User: One residue stands out on the binding face of this target, an ankyrin repeat domain-containing protein from Alphaproteobacteria: a phenylalanine on a strand, the only large aromatic ring in a site crowded with arginines. I have a 75-residue minibinder that covers it, and I want to learn which changes to the binder suit this surface.
The target sequence is: MTHRIRLADRRAHETIAIEHGNQRYKVGLGRELRTDRTLGPIVEVFLNAQKVNSSLDVLANDGAILLSLALQYGCPPEIIRHAMKRNPDGSPASPLGVAANFLVENLPPTEADNV
The starting binder is: MKRELINIDKIDGKYYVITFEVDGFKADIKEAREVTKEEAIAVAAKGDLLVPNKDEDTVAFYDENGELKELQKRV

Here is the predicted structure of the unmutated complex.
Amino acid sequence: MTHRIRLADRRAHETIAIEHGNQRYKVGLGRELRTDRTLGPIVEVFLNAQKVNSSLDVLANDGAILLSLALQYGCPPEIIRHAMKRNPDGSPASPLGVAANFLVENLPPTEADNV
Amino acid sequence: MKRELINIDKIDGKYYVITFEVDGFKADIKEAREVTKEEAIAVAAKGDLLVPNKDEDTVAFYDENGELKELQKRV
């Protein structure tokens, strides 16, 4: 049995701009705001290209939906980042790869940080 | 205080502008004020913010002129 971790109604949203392949994308990022006033990991992602309903925009939208589902079903962000295609120089080959780097770089402290 | 974060939400047919004070991974709601739809859109357009509609599980993005640019389903 697989359980989905749903994003709670109490959340914080942030929007960032990224560039990839000479295109600008808007990335929406959602975190749980916990009752102890800490922010959880990012588990909700939106990705929009500049031109609404272009092929690039539609793929970006659906890619972000799939990324959100993976995060909500418990896929570690580092596994996602590792799986994303990279250029020979190591840079992300897609805007989803840029987003995945951001997810890993912005993880909240774990329980191990309290030892 | 490290930074301010503005969110906009639509909940139960009403629009809100929510101001967070964020320090690392701690966040406090400093203010939550109900606004008109027109004000919410203006704030969103100015700040390049997404407008979640929790009643319909959607998110709206507005352009710099306050026109609806894109509507997406939330998961």

Reply: That phenylalanine is target Phe46. In the starting model, binder residues Leu50, Val59, Gln72 and Arg74 all lie against it. Around it the target is strongly charged, with Arg10, Arg11, Lys26 and Arg37 on one side of the ledger and Glu14 and Glu44 on the other. Everything here, structures and outcomes alike, is computed: a structure prediction model's own confidence in the interface stands in for binding, and nothing was measured in a lab. The starting binder is the first baseline, and a variant replaces it only if it is predicted to do better.

User: We are trying to decide which designs to keep, so may I ask whether the V59T, E70L variant should bind the target worse than the baseline? Both substitutions are on the binder's late strands.

Reply: Yes, it is predicted to bind worse, so the baseline stays. Binder Val59 lies against target Phe46, and Thr59 still does. Binder Glu70 packs on target Val52 but sits near Asp57, which is also negative. Leu70 escapes that clash of charge, yet it only grazes target Asn48 and Asn61. At the chain end, Val75 also loses its backbone hydrogen bond to target Arg4. A likely reason is that leucine finds mostly polar neighbours here, though the pair can't be separated.

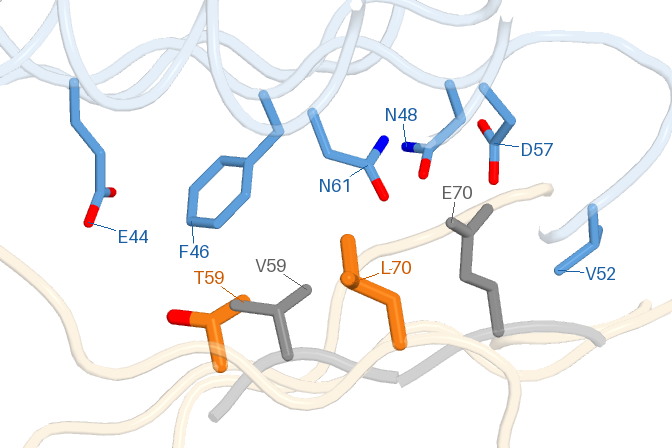
Close-up of E70L and V59T, with the old side chains gray, the new ones orange and target residues, including Phe46, Val52 and Asp57, blue. Each close-up shows one of several predicted models, with close polar atoms joined by dashes; the description keeps to bonds found in a majority of the models.

User: How does I6L with V22Y alter the way the binder recognises the target? Position 6 is on the first strand and 22 on the second.

Reply: Recognition is predicted to worsen, and the baseline is kept. Ile6 makes only slight contact with target His13, and Leu6 does the same. Tyr22 gains real contact, resting on target Leu39 and Pro109 where Val22 just brushed Leu39. The cost appears nearby: binder Phe25 loses its packing on target Arg31 and Leu107, and binder Phe20 leaves Ala12. Perhaps the bulky tyrosine crowds the area that Phe25 uses, so a new contact isn't a net gain.

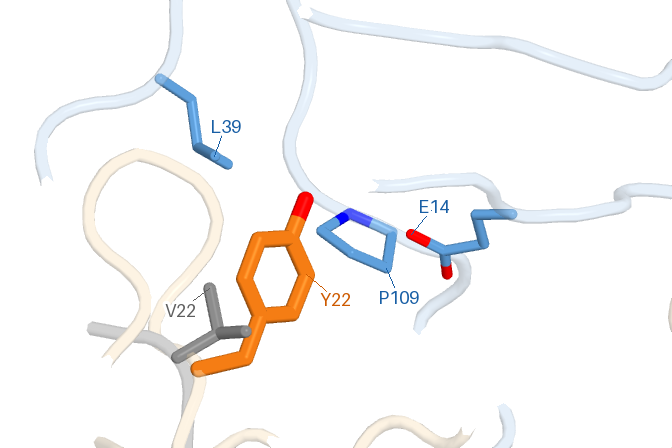
Close-up of V22Y, with target residues Glu14, Leu39 and Pro109.

User: Is complex formation with the target favoured or disfavoured by N7K together with D28Y, on strands 1 and 3?

Reply: Strongly disfavoured, according to the prediction, and the baseline is unchanged. Binder Asn7 uses its side chain to hydrogen-bond the backbone of target His13, and binder Asp28 forms a salt bridge with target Arg37. The model no longer places the variant with any confidence, so its new contacts can't be read. One plausible factor is that tyrosine has no negative charge to offer Arg37, but the lysine may matter as much.

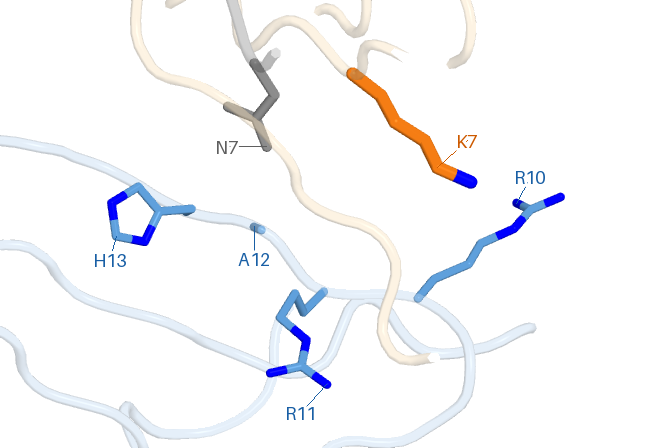
Close-up of N7K, with target residues Arg10, Arg11, Ala12 and His13.

User: Should I expect E70N plus K73M, both on the last strand, to boost binding?

Reply: No, expect no real change; the prediction is about level, and the baseline stays. Asn70 gives up Glu70's firmer packing on target Val52 for light touches on Asn48, Val52, Asp57 and Asn61, but it also removes the like charge beside Asp57. Met73 brushes target Phe46, as Lys73 did, and adds a light touch on Ile65. Elsewhere, binder Asn7 and Leu50 gain packing on target Ala12 and Gly28. Relief from repulsion may roughly offset the looser packing.

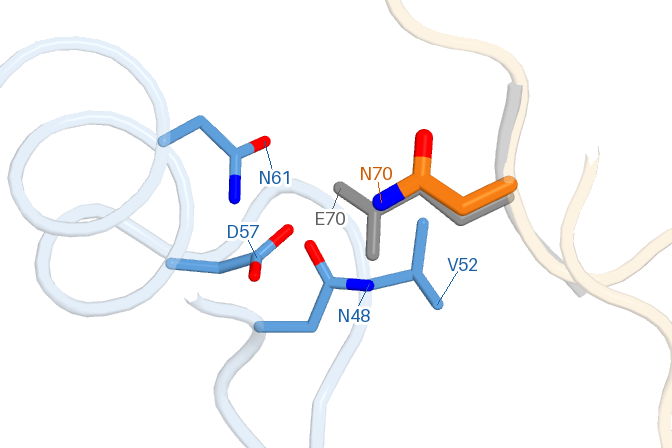
Close-up of E70N, with target residues Asn48, Val52, Asp57 and Asn61.

User: Does N7E with K73P, on the first and last strands, strengthen or weaken the complex with the target?

Reply: It is predicted to weaken it greatly, so the baseline holds. Glu7 loses the side-chain hydrogen bond that Asn7 makes to the backbone of target His13, and packs on Ala12 instead. Pro73 gains packing on target Ile65, but Val75's backbone hydrogen bond moves from target Arg4 to Gln72, and Phe20 loses Ala12. Asparagine is small and neutral, and a longer, charged glutamate probably fills its role poorly. The proline could share the blame.

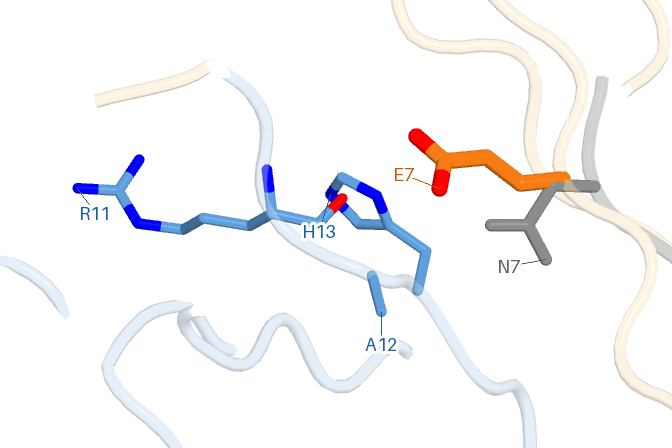
Close-up of N7E, with target residues Arg11, Ala12 and His13.

User: We are trying to decide which designs to keep, so may I ask whether the I18V variant, changed on strand 2, should bind worse than the baseline?

Reply: No, it is predicted to bind better, and it becomes the new baseline. Ile18 has no steady contact with the target, while Val18 just reaches target Arg10. The larger shifts are around it: binder Ile11 and Ile29 now pack on Arg10, while Phe20 gives up Ala12. A slightly smaller side chain may let those neighbours settle against the arginine, though the contact changes are too modest to prove it.

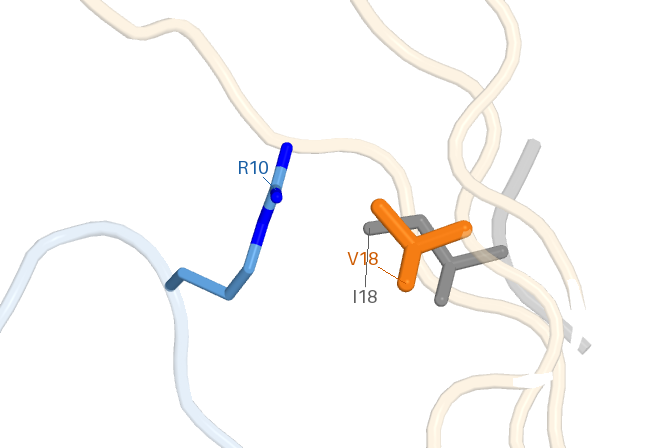
Close-up of I18V, with target residue Arg10.

User: How does D48S with V59T alter recognition of the target? Residue 48 is in a loop and 59 on strand 5.

Reply: Recognition is predicted to worsen badly, and the I18V baseline remains. Binder Asp48 makes a salt bridge with target Lys26, and Val59 packs on target Phe46. With both replaced, the model can't settle on a trustworthy arrangement, so neither new side chain can be interpreted. Serine carries no charge to pair with Lys26, which is a likely part of the loss, but the two substitutions came together.

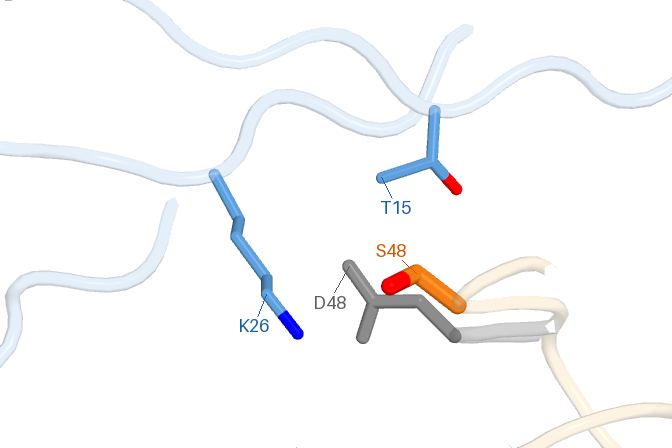
Close-up of D48S, with target residues Thr15 and Lys26.

User: Is complex formation favoured or disfavoured by D28G combined with Q72R, on strands 3 and 6?

Reply: Disfavoured, by the prediction, so the baseline is retained. Gly28 has no side chain to replace Asp28's salt bridge with target Arg37, and it makes no steady contact. Arg72 keeps the packing of Gln72 on target Phe46 and Asn61, and Phe20 regains Ala12. The missing charge pair is the clearest loss in the contacts, although the arginine's share is unknown.

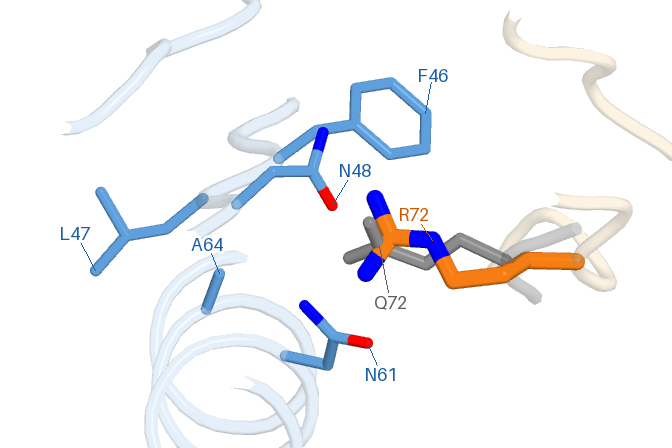
Close-up of Q72R, with target residues including Phe46, Asn48 and Asn61.

User: Should I expect D9R plus R74K to boost binding? One is on the first strand and the other in the loop near the end of the chain.

Reply: No, expect a steep decline in predicted binding; the baseline doesn't move. Binder Asp9 pairs with target Arg10. Binder Arg74 does several jobs at once: its side chain hydrogen-bonds the backbones of target Leu7 and Ala8, forms salt bridges with Asp9 and Glu44, and lies against Phe46, despite the like charge of Arg11. The variant has no reliable placement. Arg9 would set positive against positive at Arg10, a probable problem, but the effect of Lys74 can't be told apart from it.

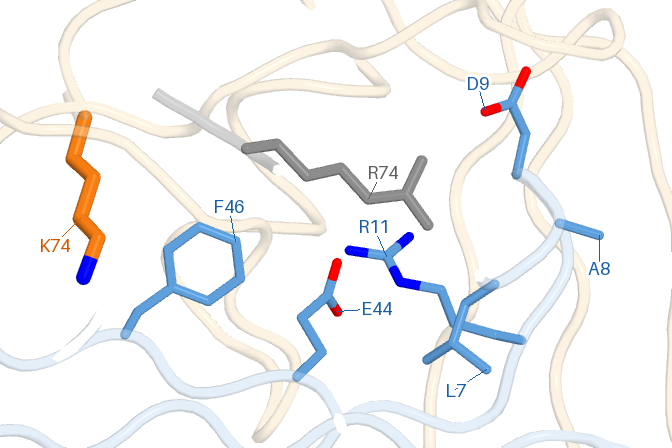
Close-up of R74K, with the variant laid onto the earlier design's pose, beside target residues including Leu7, Asp9, Glu44 and Phe46.

User: Does D48T, in the loop, strengthen or weaken the complex with the target?

Reply: It is predicted to weaken it, and the baseline stays. Here the substitution stands alone, so the result belongs to position 48. The salt bridge from Asp48 to target Lys26 disappears, and Thr48 merely skims Thr15 and Lys26. Ile29 also loses its packing on target Arg10. The simplest inference is that a neutral side chain can't replace the negative charge opposite Lys26.

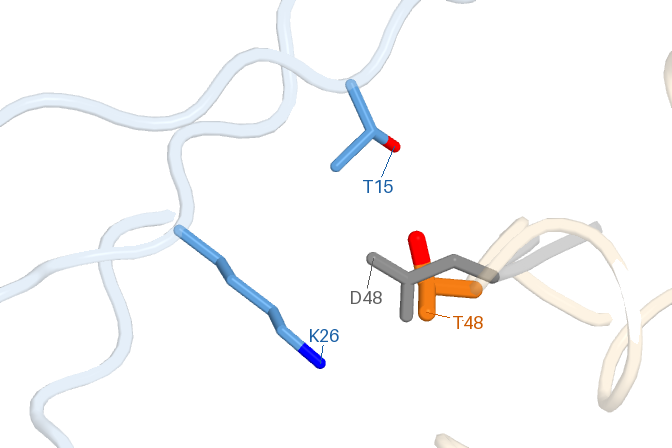
Close-up of D48T, with target residues Thr15 and Lys26.

User: We are trying to decide which designs to keep, so may I ask whether the I11T, L50I variant should bind worse than the baseline? Position 11 ends the first strand and 50 is in a loop.

Reply: No, it is predicted to bind better, and both substitutions carry forward in a new baseline. The contacts don't explain why. Thr11 only grazes target Arg10, where Ile11 packed on it, and Ile50 rests on target His13 and Phe46 just as Leu50 did. What can be said is that a branched, greasy side chain is well tolerated against Phe46; which substitution brings the gain is open.

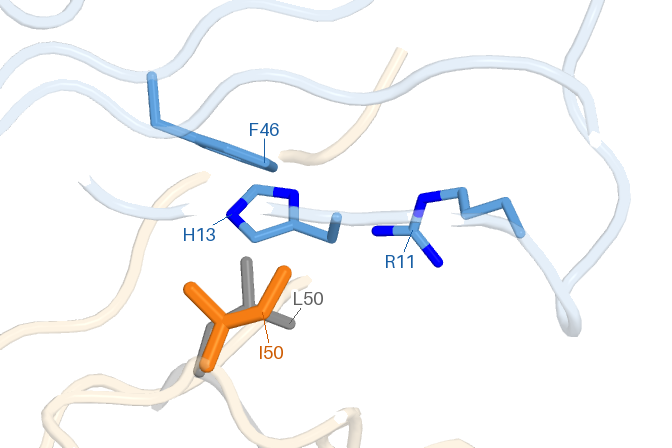
Close-up of L50I, with target residues Arg11, His13 and Phe46.

User: How does F25W with V75Q alter the way the binder recognises the target? Both positions are in loops.

Reply: Recognition is predicted to worsen severely, so the baseline is kept. Binder Phe25 nestles among target Arg31, Asn106, Leu107, Pro108 and Pro109, and its backbone pairs with that of Leu39. Binder Val75 packs on target Leu69 and hydrogen-bonds Arg4 through its backbone. The variant's pose is too uncertain to read. Tryptophan is aromatic too, but larger, and may not fit where phenylalanine does; the polar Gln75 beside Leu69 remains another suspect.

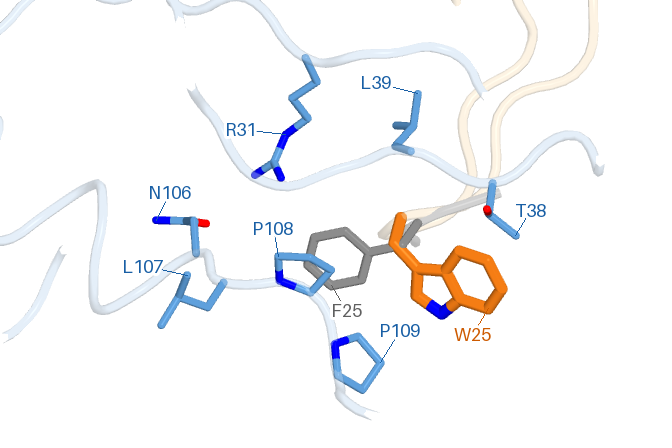
Close-up of F25W, with the variant laid onto the earlier design's pose, beside target residues including Arg31, Leu39, Leu107 and Pro109.

User: Is complex formation favoured or disfavoured by M1G and E70N, at the chain start and on the last strand?

Reply: Favoured, by the prediction, and this variant becomes the baseline. Residue 1 has no steady target contact either as methionine or as glycine. Asn70 keeps Glu70's packing on target Val52 while removing the negative charge near Asp57, and that relief is a reasonable explanation. It isn't proof: E70N beside K73M came out level earlier, and M1G could contribute in ways the contacts don't show.

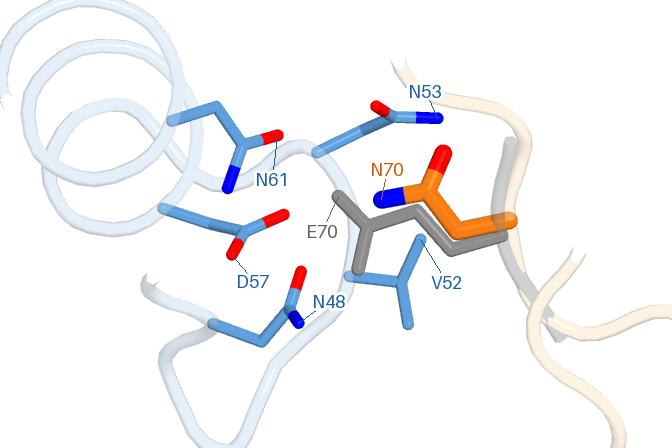
Close-up of E70N, with target residues including Asn48, Val52, Asp57 and Asn61.

User: Should I expect D9E plus D57E, on strands 1 and 5 of the binder, to boost binding?

Reply: No, expect a decline in predicted binding; the baseline stands. Glu9 preserves both the packing and the salt bridge with target Arg10, and binder residue 57 has no steady contact either way. The damage shows at binder Arg74, which loses its hydrogen bonds to the backbones of target Leu7 and Ala8 and its salt bridge with target Asp9. New packing by Phe20 on Arg10 and Ala12, and by Arg74 on Glu44, doesn't make up for it. Glutamate's extra length may disturb this tight charged cluster, even with the charge conserved.

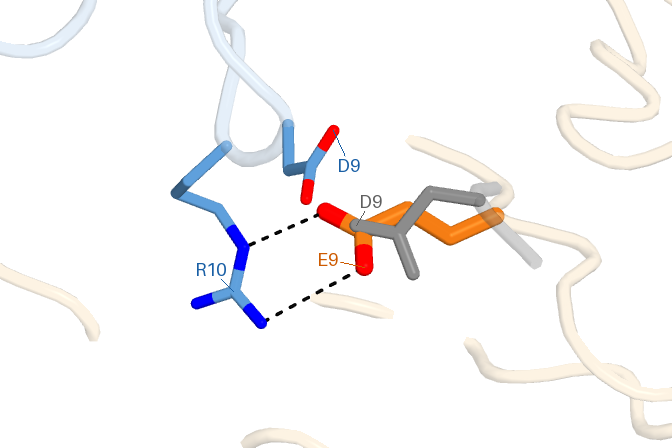
Close-up of D9E, with target residues Asp9 and Arg10.

User: Does L5H with R74Q, on the first strand and in the final loop, strengthen or weaken the complex?

Reply: It is predicted to weaken it greatly, and the baseline is unchanged. Leu5 packs on target Ala12, His13 and Glu14; His5 keeps only Glu14, plus a side-chain hydrogen bond to the backbone of His13. Gln74 still reaches target Glu44 and Phe46, but loses both salt bridges and the hydrogen bonds to the Leu7 and Ala8 backbones. Being uncharged, glutamine can't restore those salt bridges, which probably matters, though the histidine is not cleared.

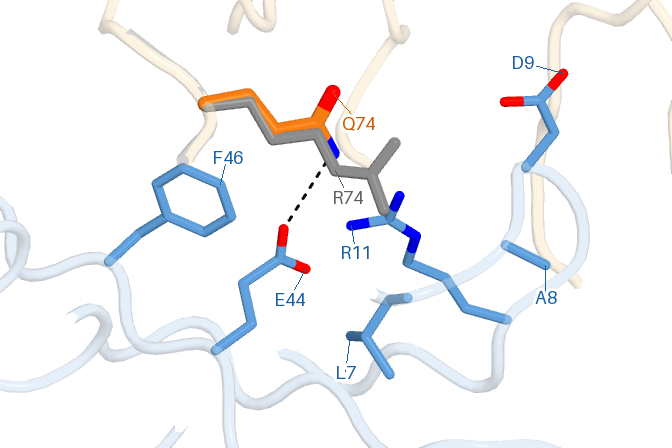
Close-up of R74Q, with target residues including Leu7, Ala8, Asp9, Glu44 and Phe46.

User: We are trying to decide which designs to keep, so may I ask whether the K10G, I29K variant, changed on strands 1 and 3, should bind worse than the baseline?

Reply: Yes, far worse, by the prediction, so the baseline remains. Lys10 only brushes target Asp9, and Gly10 touches nothing steadily. Ile29 packs on target Arg10 and Leu33, whereas Lys29 brings a second positive charge up to Arg10. Binder Leu5 and Arg74 also lose packing on target His13 and Phe46. Repulsion at Arg10 is the likeliest cause, with some doubt left by the paired glycine.

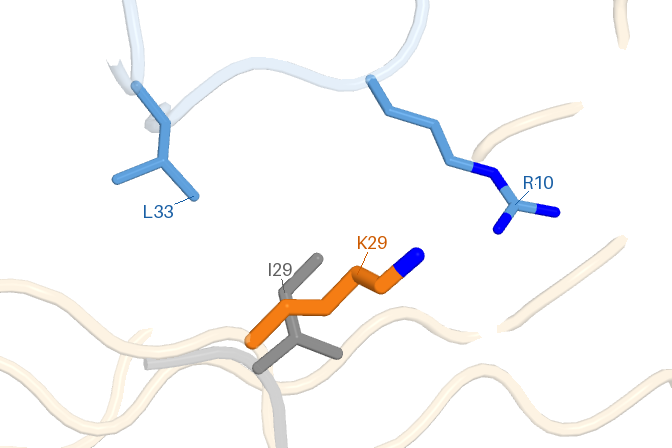
Close-up of I29K, with target residues Arg10 and Leu33.

User: How does A32K, on strand 3, alter recognition of the target?

Reply: Recognition is predicted to worsen, and the baseline is kept. Ala32 lightly touches target Arg10, and Lys32 makes no steady contact of its own. Yet binder Asp9 loses its salt bridge and packing with Arg10, and Ile29 lets go of the same residue; Phe20's new packing on Ala12 is small compensation. An added positive charge near Arg10 is a plausible culprit, and no other substitution clouds the result.

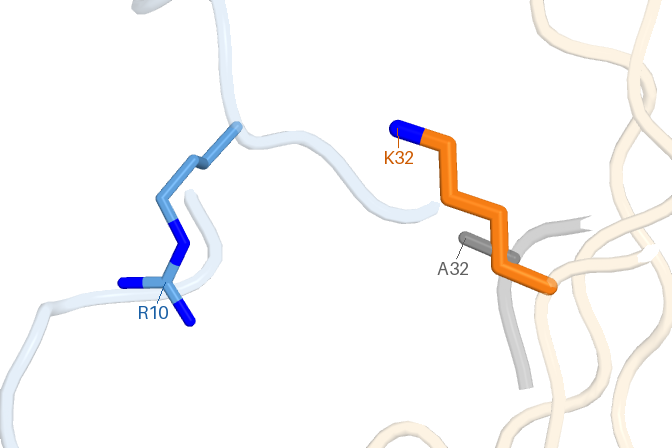
Close-up of A32K, with target residue Arg10.

User: Is complex formation favoured or disfavoured by K10N with V22I, on the first two strands?

Reply: Neither; predicted formation is about the same, and the baseline is not replaced. Asn10 still brushes target Asp9, and Ile22 packs on Leu39, which Val22 only touched. Thr11 gains a hydrogen bond and packing with Asp9, and Phe20 reaches Ala12. Against that, Leu5 loses His13, Phe25 loses Asn106 and Asn70 loses Val52. The gains and losses seem to cancel.

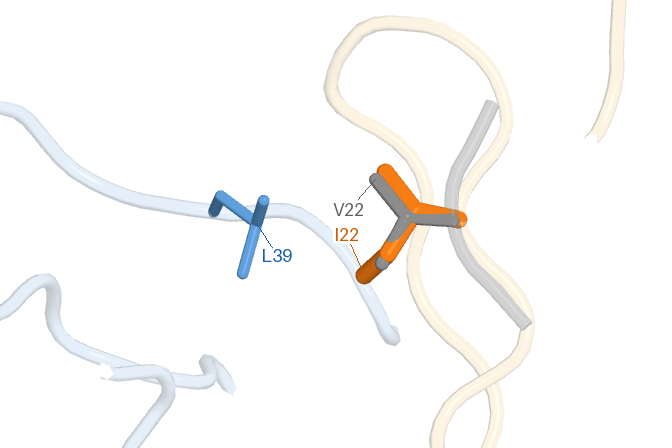
Close-up of V22I, with target residue Leu39.

User: Which design is best overall, then?

Reply: The baseline set by M1G and E70N, which also carries I18V, I11T and L50I. It is predicted to be far better than the starting binder, with a confident modelled interface.
The best design is: GKRELINIDKTDGKYYVVTFEVDGFKADIKEAREVTKEEAIAVAAKGDLIVPNKDEDTVAFYDENGELKNLQKRV

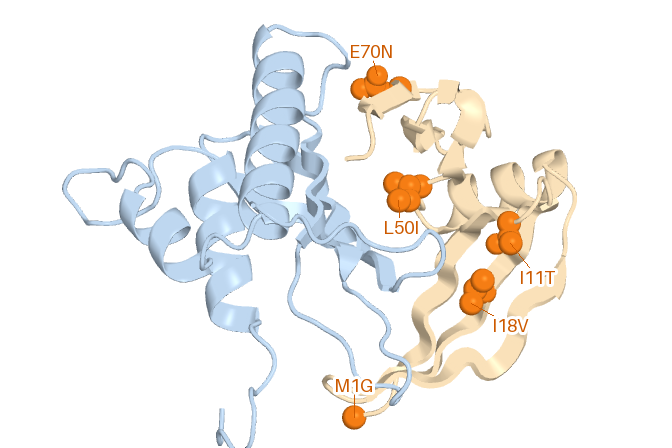
The whole final complex, with the target pale blue, the binder pale orange and the side chains that differ from the start shown as orange spheres.

User: What does this target want from a binder?

Reply: The predictions favor matched charges around a greasy centre. For target Phe46, they favor compact hydrophobic side chains at binder positions 50 and 59, with Gln72 and Arg74 alongside. Phe25 fills the area around Leu107, Pro108 and Pro109, and the one larger ring tried there did badly, though in company with V75Q.

Negative charge belongs opposite the target's basic residues: Asp48 for Lys26, Asp28 for Arg37 and Asp9 for Arg10. The case is clearest at 48, where threonine alone did worse; at 28 and 9 every replacement also did worse, but always with a partner substitution. At 74, arginine looks best suited to reach Asp9, Glu44 and the nearby backbone together, and both lysine and glutamine came in far worse variants. Asn7, a small polar side chain that bonds the His13 backbone, also looks worth keeping.

Avoid extra positive charge near Arg10: A32K did worse alone, and I29K did far worse beside K10G. Near Asp57, a neutral asparagine at 70 seems at least as good as glutamate. Finally, don't judge a substitution by its own new contact alone. Tyr22 gained packing while its neighbours lost theirs, and some predicted gains, such as I11T with L50I, have no visible explanation.